A minibinder against the response regulatory domain of CitT

The target was the response regulatory domain of CitT, a transcriptional regulatory protein from Halalkalibacterium halodurans. Its binding site comprised an exposed strand edge with the helices and loops around it.

Target sequence: KVLIIEDDFRVAQIQEQMVNDHPYFHVISTCRTGGEALDYLSEKAAALDLILLDVYIPDVKGLELLWAIREKFRDVDIMMVTAAKEVDTVQEALRGGIIDYLLKPVQKEVLHQRLDAYV

Starting binder, 79 residues: QRRLKFNRPLFLSFLVPDGGEQRPFTGRRIIKTEEEGDALVKAFIAVVRAYEENPDLTIDEAKELFDERYEELIEEANQ

Predicted complex (target, then binder):
Amino acid sequence: KVLIIEDDFRVAQIQEQMVNDHPYFHVISTCRTGGEALDYLSEKAAALDLILLDVYIPDVKGLELLWAIREKFRDVDIMMVTAAKEVDTVQEALRGGIIDYLLKPVQKEVLHQRLDAYV
Amino acid sequence: QRRLKFNRPLFLSFLVPDGGEQRPFTGRRIIKTEEEGDALVKAFIAVVRAYEENPDLTIDEAKELFDERYEELIEEANQ
């Protein structure tokens, strides 16, 4: 079960279709802001296996959302899907315990390859 | 104390030009230390930057750059 955190509705829809085309993964919700994501996680984190997280979310500076998630919801895995390509940003995400860092745009085949490795 | 997940290679990816098509370039290594993680990220981003400056860079050249940069950074970290 997958949560998408992405502020751009069109990008989120594309990611949702890619995930839902995979036989073993399904998107159960999409959040457009950090506050919305944290509210969802406070209620539903135990139901989730994976988060697709963008760095550039309007109400969050840098990787503050990643660290907030890690502080409170340590059992869920995080895959970064983002346009952010600064060394410091990627290094900080890695230290936050992500499993993958995929620079946008992402091909469905790459996403599925990574989802297969997760299983 | 561990900050990174073991038993799974870290996977970083971006799309590069390949004959008018897009194809993934993947930076991956099994990471056991923070220094290895830092080197992996720096080597991966070096390839990203190289393609920004030269979109005609070949995949083989990108792999050589990645491997060379990664090994250089690991040697520097080992004093």
């Amino acid at each position: 079960k997958v949560l998408i955190i992405e502020d751009d509705f069109r990008v989120a829809q594309i990611q949702e279709q890619m995930v839902n085309d995979h036989p073993y993964f399904h998107v159960i919700s999409t959040c457009r802001t950090g506050g919305e994501a944290l509210d969802y996680l406070s209620e539903k984190a135990a139901a989730l296996d994976l988060i697709l997280l963008d760095v550039y979310i309007p109400d969050v500076k840098g990787l503050e959302l990643l660290w907030a998630i890690r502080e409170k919801f340590r059992d869920v895995d995080i895959m970064m899907v983002t346009a952010a390509k600064e060394v410091d940003t990627v290094q900080e995400a890695l230290r936050g315990g992500i499993i993958d860092y995929l620079l946008k745009p992402v091909q469905k085949e790459v996403l599925h390859q990574r989802l297969d490795a997760y299983v | 104390q561990r900050r990174l997940k073991f038993n799974r290679p870290l996977f970083l990816s971006f799309l590069v030009p390949d004959g008018g098509e897009q194809r993934p370039f993947t930076g991956r290594r099994i990471i056991k230390t923070e220094e290895e993680g830092d080197a992996l990220v720096k080597a991966f981003i070096a390839v990203v930057r190289a393609y920004e400056e030269n979109p005609d860079l070949t995949i083989d050249e990108a792999k050589e750059l990645f491997d060379e940069r990664y090994e250089e950074l690991i040697e520097e970290a080992n004093q």

All structures and outcomes described here came from computation, and none was measured in an experiment.

In the starting complex, the binder's first strand paired with the target's Tyr101 and Leu103 through backbone hydrogen bonds. Its first helix lay across the target's Val87, Val90 and Gln91, with salt bridges to Lys85 and Arg95, while its N-terminal loop reached the target's Leu94. Each candidate carried substitutions in the binder and was compared with the running best, initially the starting design.

1. Leu4Ile with Phe11Tyr was predicted to boost binding greatly, and this candidate became the running best. Ile4 kept the contact with the target's Leu94 and also reached Arg95. Tyr11 gave up phenylalanine's contacts with the target's Leu102 and Val110, stayed against Arg114, and added a hydrogen bond to Gln113 and backbone pairing with Ile99. A hydroxyl-bearing ring may suit these polar neighbours, although either substitution could have supplied the gain.

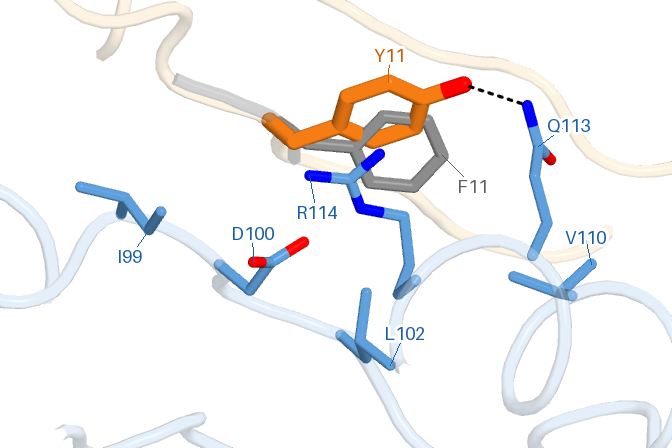
Phe11Tyr near the target's Ile99, Gln113 and Arg114, with the old side chain gray, the new one orange and target residues blue. Here and below, any dashes link polar atoms that lie close in one sampled model; the text goes by what most predictions agree on, which may be fewer bonds.

2. Ile45Asn and Arg49Ser were predicted to diminish binding sharply and were discarded. Ile45, in the first helix, had rested against the target's Lys85 and Val87, whereas Arg49 had no stable partner. The candidate could not be placed reliably on the target. Putting a polar amide against valine was a plausible cause.

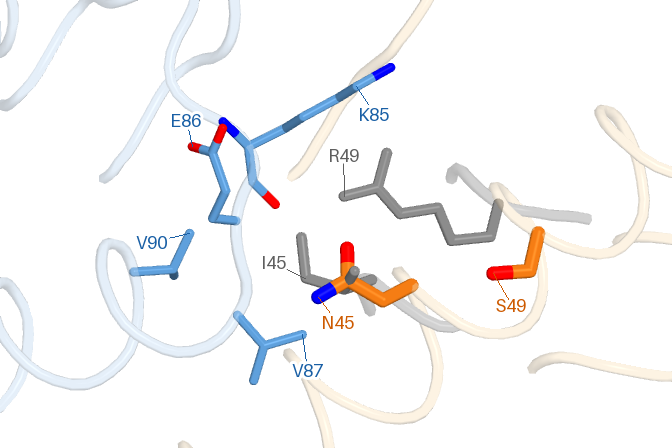
Ile45Asn and Arg49Ser beside the target's Lys85, Glu86 and Val87.

3. Combining Tyr11Val with Arg49Tyr diminished predicted binding, so the running best stood. Val11 still paired with the target's Tyr101 and touched Arg114, but lost the bonds to Ile99 and Gln113. Tyr49 gained a hydrogen bond to the backbone of the target's Lys85, which apparently did not offset the losses along the strand.

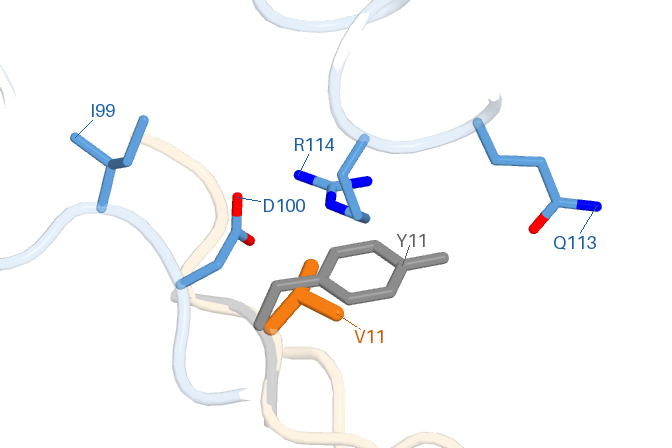
Tyr11Val with the target's Ile99, Gln113 and Arg114.

4. Gln22Ser with Ile45Glu brought a large drop in predicted binding and was rejected. Gln22, in the second strand, had made a backbone hydrogen bond to the target's Gln107. No dependable complex emerged. Glutamate might have complemented the target's Lys85, but like the earlier asparagine it put a polar group where isoleucine had covered Val87, suggesting a need for hydrocarbon there.

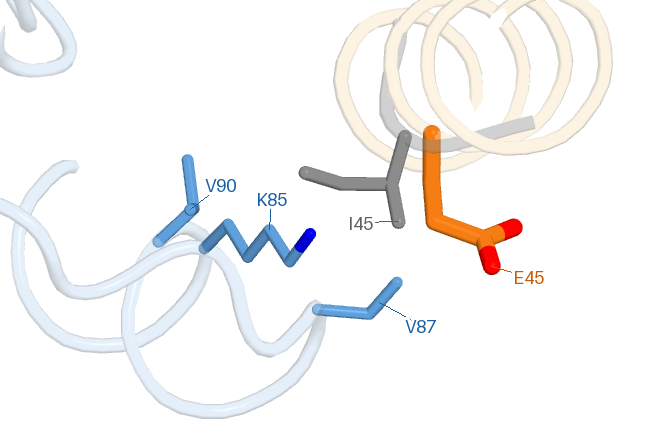
Ile45Glu facing the target's Lys85, Val87 and Val90.

5. The pair Gln1Trp and Ile4Val was predicted to diminish binding severely and was not kept. Gln1 had touched the target's Trp67, but Trp1 found no lasting contact. Val4, one carbon smaller than isoleucine, only grazed the target's Leu94 and Arg95. Binder Arg3 also lost its backbone bond to Arg95, and Lys5 its contact with the target's Gly97, as though the whole loop had loosened.

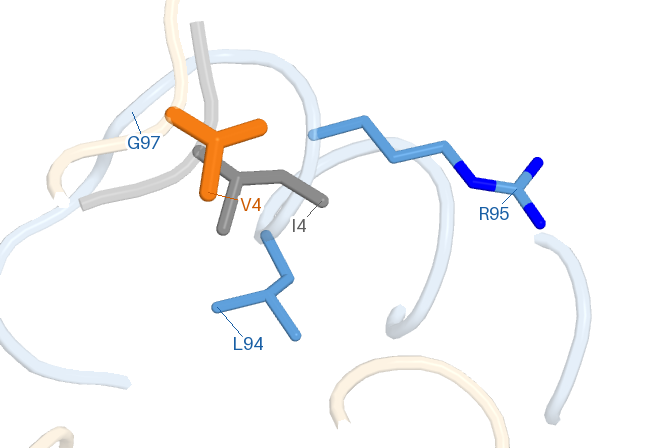
Ile4Val next to the target's Leu94, Arg95 and Gly97.

6. With Leu12Ile and Glu52Arg, predicted binding fell steeply, and neither was retained. Leu12, in the first strand, had lain against the target's Tyr101, and Glu52, in the first helix, had formed a salt bridge with its Lys85. The binding mode became uncertain. Reversing the charge opposite a lysine was an evident liability, though the different branching of isoleucine may also have mattered.

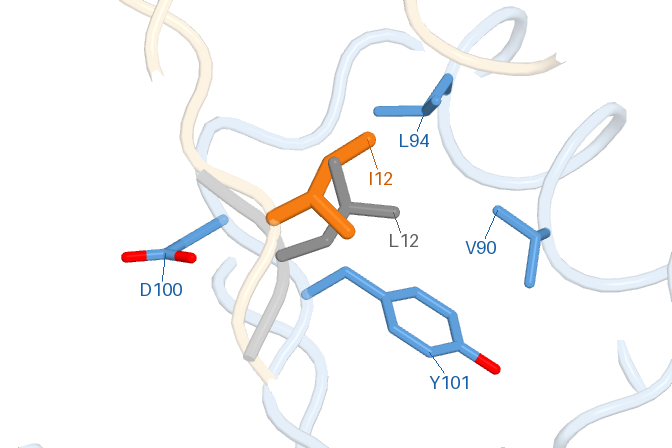
Leu12Ile among the target's Val90, Leu94 and Tyr101.

7. Leu10Phe together with Leu12Ala was predicted to diminish binding and was set aside. Phe10 extended leucine's contacts with the target's Leu94 and Ile99 to Ile98, Asp100 and Tyr101, and Ala12 still touched Tyr101. However, binder Tyr11 lost its pairing with Ile99, and binder Phe44 shifted from the target's Leu103 to Tyr101. Redistributing bulk along the strand seemed to disturb the fit despite the ring's wider reach.

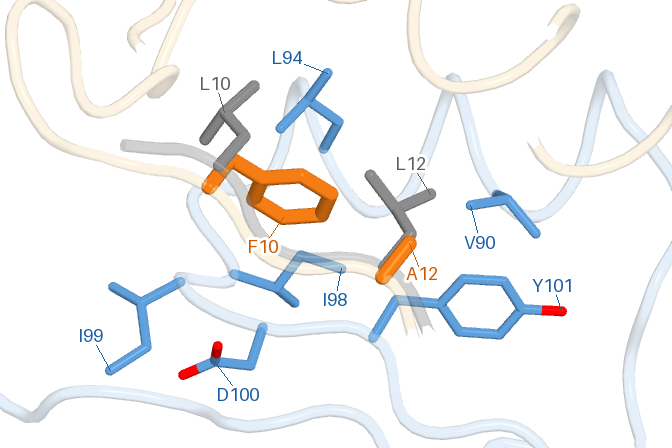
Leu10Phe and Leu12Ala against the target's Leu94, Ile98, Ile99 and Tyr101.

8. Gln1Met and Phe44Gln greatly diminished predicted binding, leaving the running best in place. Gln1 had met the target's Trp67, and Phe44, in the first helix, had covered its Leu103. The candidate had no well-defined position on the target. Exchanging an aromatic ring for an amide beside leucine was the likelier cause, but it was not tested alone.

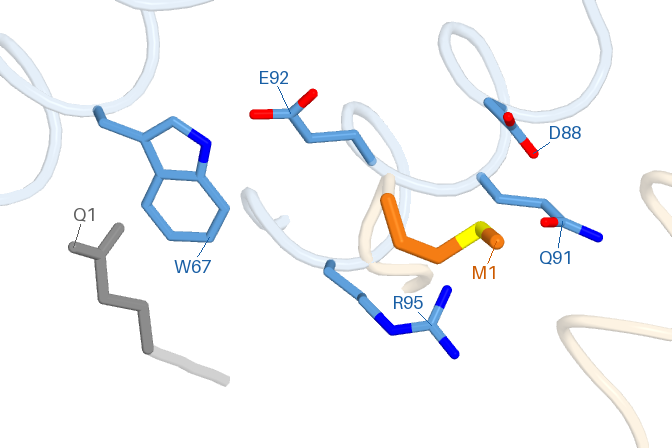
Gln1Met near the target's Trp67, Gln91 and Arg95, with the candidate laid onto the earlier design's pose.

9. A large loss of predicted binding followed Tyr11Lys with Arg23Lys, and both were dropped. Lys11 still touched the target's Arg114, but placed one positive charge beside another and lacked tyrosine's hydrogen bonds to Ile99, Tyr101 and Gln113. Arg23 had only brushed the target's Gln107, and Lys23 had no stable partner. Repulsion and lost strand pairing at position 11 offered the simplest explanation.

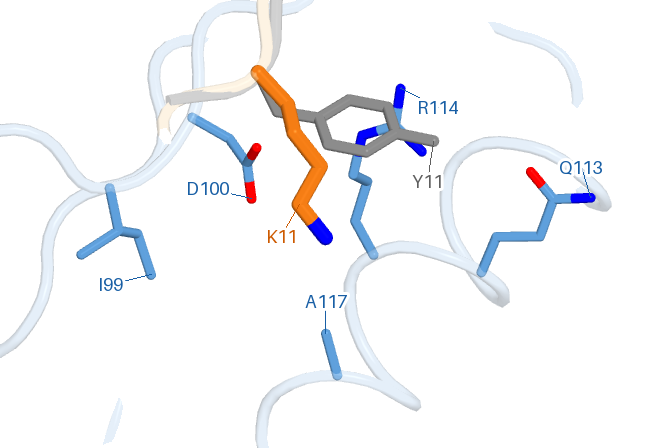
Tyr11Lys beside the target's Ile99, Gln113 and Arg114.

10. Asp38Gln with Arg49Gln was predicted to diminish binding and was not carried forward. Gln38, in the first helix, preserved aspartate's contacts with the target's Gln91, but the neutral amide could not maintain the salt bridge to Arg95. Position 49 had no persistent contact before or after, so the missing charge pair probably accounted for the decline.

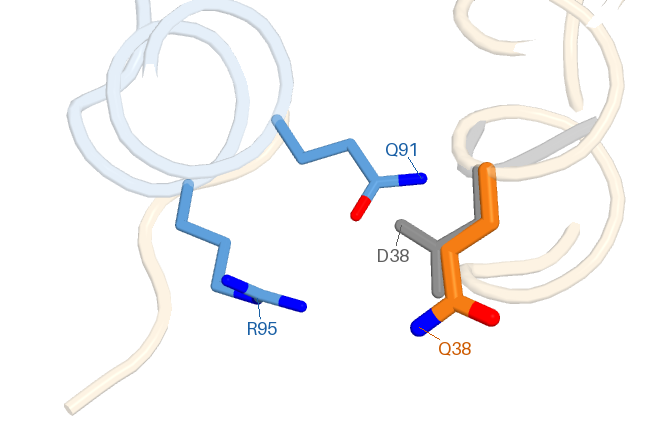
Asp38Gln with the target's Gln91 and Arg95.

11. Arg23Asn and Glu34Trp were predicted to diminish binding strongly, and the running best was unchanged. Arg23 had been marginal to the interface, whereas Glu34, in the first helix, had also formed a salt bridge with the target's Arg95. No trustworthy arrangement was found for the complex. Losing that carboxylate, or accommodating a bulky indole, may have been responsible.

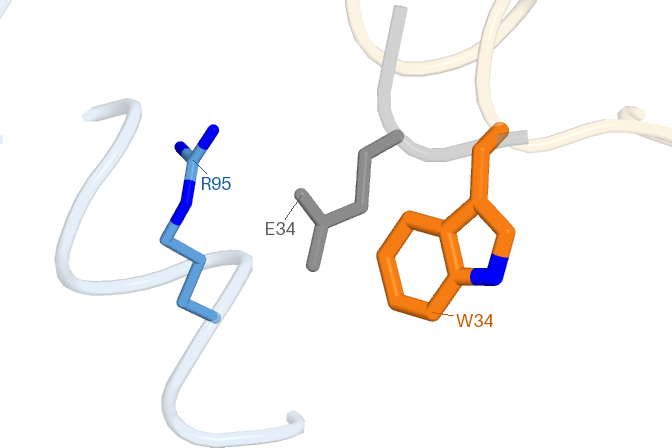
Glu34Trp near the target's Arg95, with the candidate laid onto the earlier design's pose.

12. Predicted binding was much diminished by Arg49Asn with Glu52Val, which were discarded. Asn49, like arginine, had no stable partner. Val52 lost the salt bridge to the target's Lys85 and scarcely reached that residue. Further away, binder Tyr11 lost its pairing with the target's Ile99, and Asp38 no longer rested against its Gln91, suggesting that Glu52 had helped to seat the whole binder.

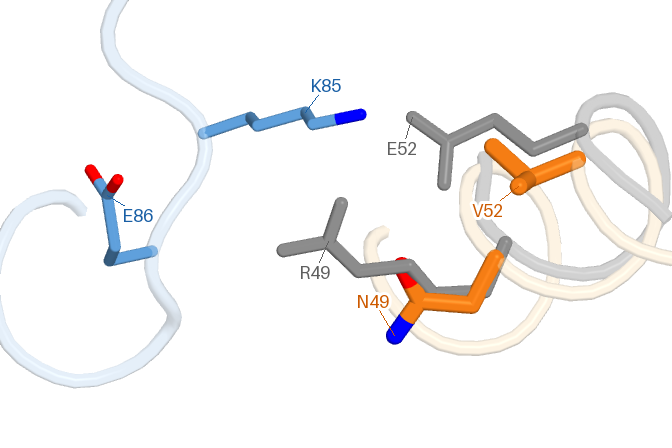
Glu52Val and Arg49Asn opposite the target's Lys85 and Glu86.

13. Tyr11Phe with Phe14Leu was predicted to diminish binding heavily and was rejected. The first removed the hydroxyl from the residue bonded to the target's Gln113, and the second shrank the side chain lying on its Leu103. The complex could not be modelled with confidence. Since the starting design had docked with Phe11, suspicion fell partly on Leu14, though the effects were not separated.

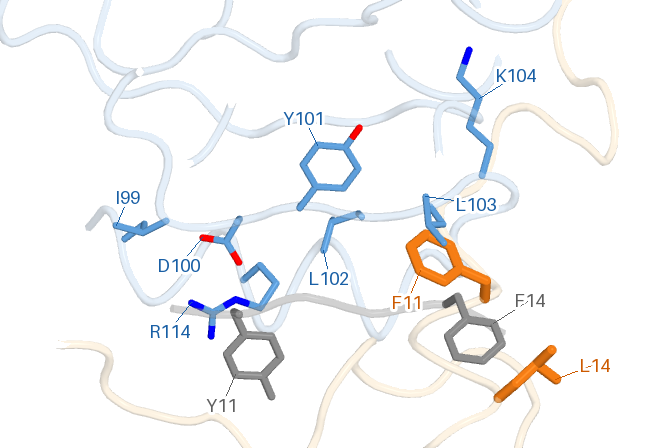
Tyr11Phe and Phe14Leu along the target's Ile99 to Lys104 and Arg114, with the candidate laid onto the earlier design's pose.

14. Arg3Phe with Leu10Ile was predicted to boost binding, and the candidate became the running best. Arg3, in the N-terminal loop, had sat near the like-charged Arg74 of the target. Phe3 removed that pairing, kept the backbone bond to Arg95 and settled against the target's Trp67, Arg70 and Gly96, where tryptophan and arginine offered good partners for a ring. Ile10 retained leucine's contacts with the target's Leu94 and Ile99, while binder Leu12 newly reached its Val90. The contacts pointed mainly to Phe3, without excluding Ile10.

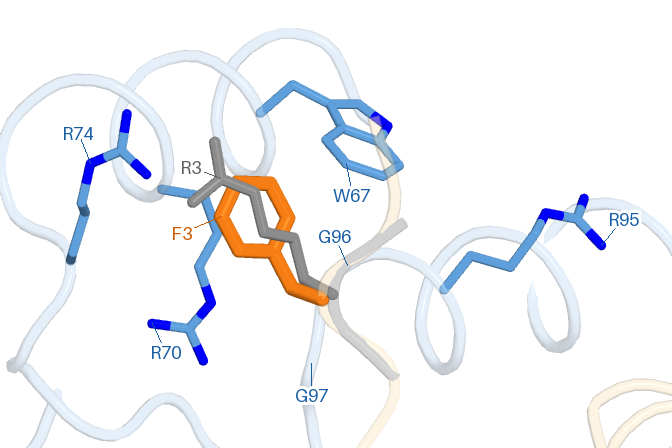
Arg3Phe among the target's Trp67, Arg70, Arg74 and Gly96.

15. Gln22Glu and Glu68Lys left predicted binding essentially unchanged and were not adopted. Glu22 kept the hydrogen bond to the target's Gln107, as might be expected of a bond involving backbone. Binder position 68, in the second helix, had no regular contact with the target with either charge.

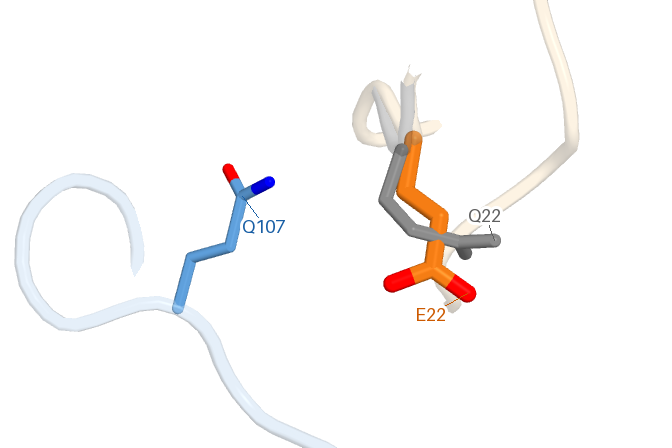
Gln22Glu beside the target's Gln107.

16. Ile10Lys with Glu52Ser caused a steep fall in predicted binding, so the running best stood. Ile10 had lain against the target's Leu94 and Ile99, and Glu52 had paired with its Lys85. No reliable placement remained. A charge introduced at a hydrophobic patch and the loss of a salt bridge were both credible causes.

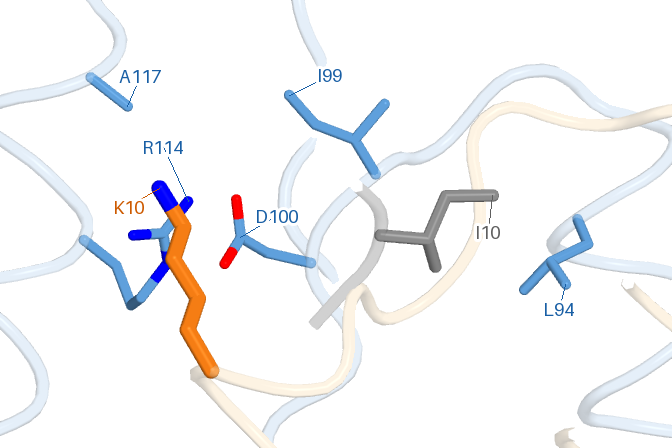
Ile10Lys near the target's Leu94, Ile99 and Arg114, with the candidate laid onto the earlier design's pose.

17. Phe3Asp and Leu12Phe were predicted to diminish binding and were set aside. Asp3 formed a salt bridge with the target's Arg70 and kept the contacts with Arg95 and Gly96, but left Trp67 uncovered. Phe12 touched the target's Val90 and Tyr101 as leucine had, while binder Val41 lost contact with its Leu94. The new charge pair apparently could not compensate for the lost nonpolar contacts.

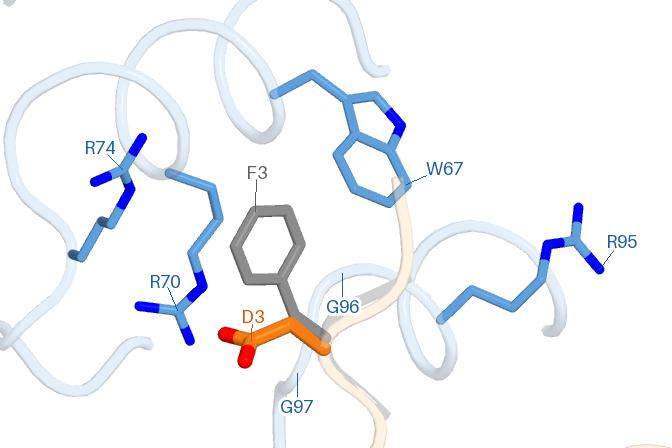
Phe3Asp with the target's Trp67, Arg70 and Gly96.

18. For Phe3Ala with Leu12Arg, predicted binding was greatly diminished, and neither was kept. Alanine removed the ring that had met the target's Trp67 and Arg70, and arginine brought a charge to the position facing its Val90 and Tyr101. The resulting complex was too uncertain to interpret, and either substitution could have contributed.

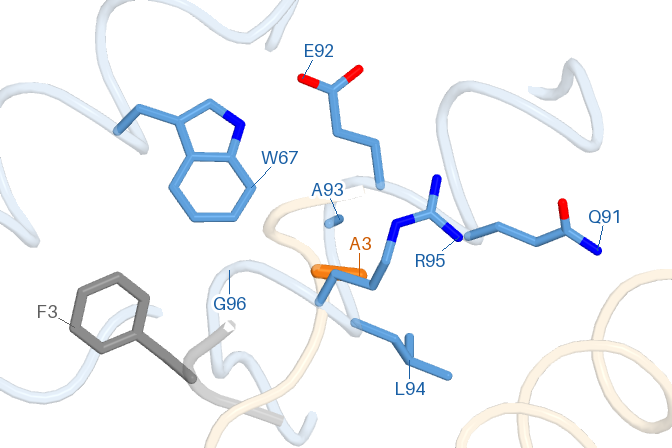
Phe3Ala near the target's Trp67, Arg95 and Gly96, with the candidate laid onto the earlier design's pose.

The best design overall was candidate 14, carrying Arg3Phe, Leu4Ile, Leu10Ile and Phe11Tyr. It was predicted to bind far better than the starting design, and its interface was modelled with confidence.

Final sequence: QRFIKFNRPIYLSFLVPDGGEQRPFTGRRIIKTEEEGDALVKAFIAVVRAYEENPDLTIDEAKELFDERYEELIEEANQ

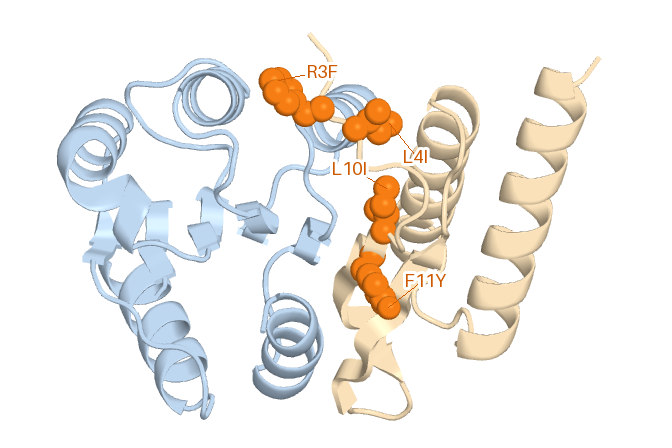
The whole final complex, with the target pale blue, the binder pale orange and side chains that differ from the start shown as orange spheres.

Because substitutions came in pairs, preferences at single positions remained inferences. The predictions favored a binder strand paired, through Tyr11 and Ser13, with the target's Ile99, Tyr101 and Leu103. Tyrosine was preferred at position 11 beside the target's Arg114, although its bond to Gln113 did not appear in the final model. Around this strand they favored nonpolar side chains: Phe3 against the target's Trp67 and Arg70, Ile4 and Ile10 near its Leu94, Leu12 on Val90 and Tyr101, Phe14 and Phe44 on Leu103, and Ile45 on Val87.

On the first helix, the predictions favored acids, with Glu34 and Asp38 facing the target's Arg95 and Glu52 facing its Lys85. Binder positions 22 and 68 tolerated the charge changes tried together. The changes to avoid were removing those acids, placing positive charge near the target's Arg74, Lys85 or Arg114, and shrinking the nonpolar anchors or making them polar.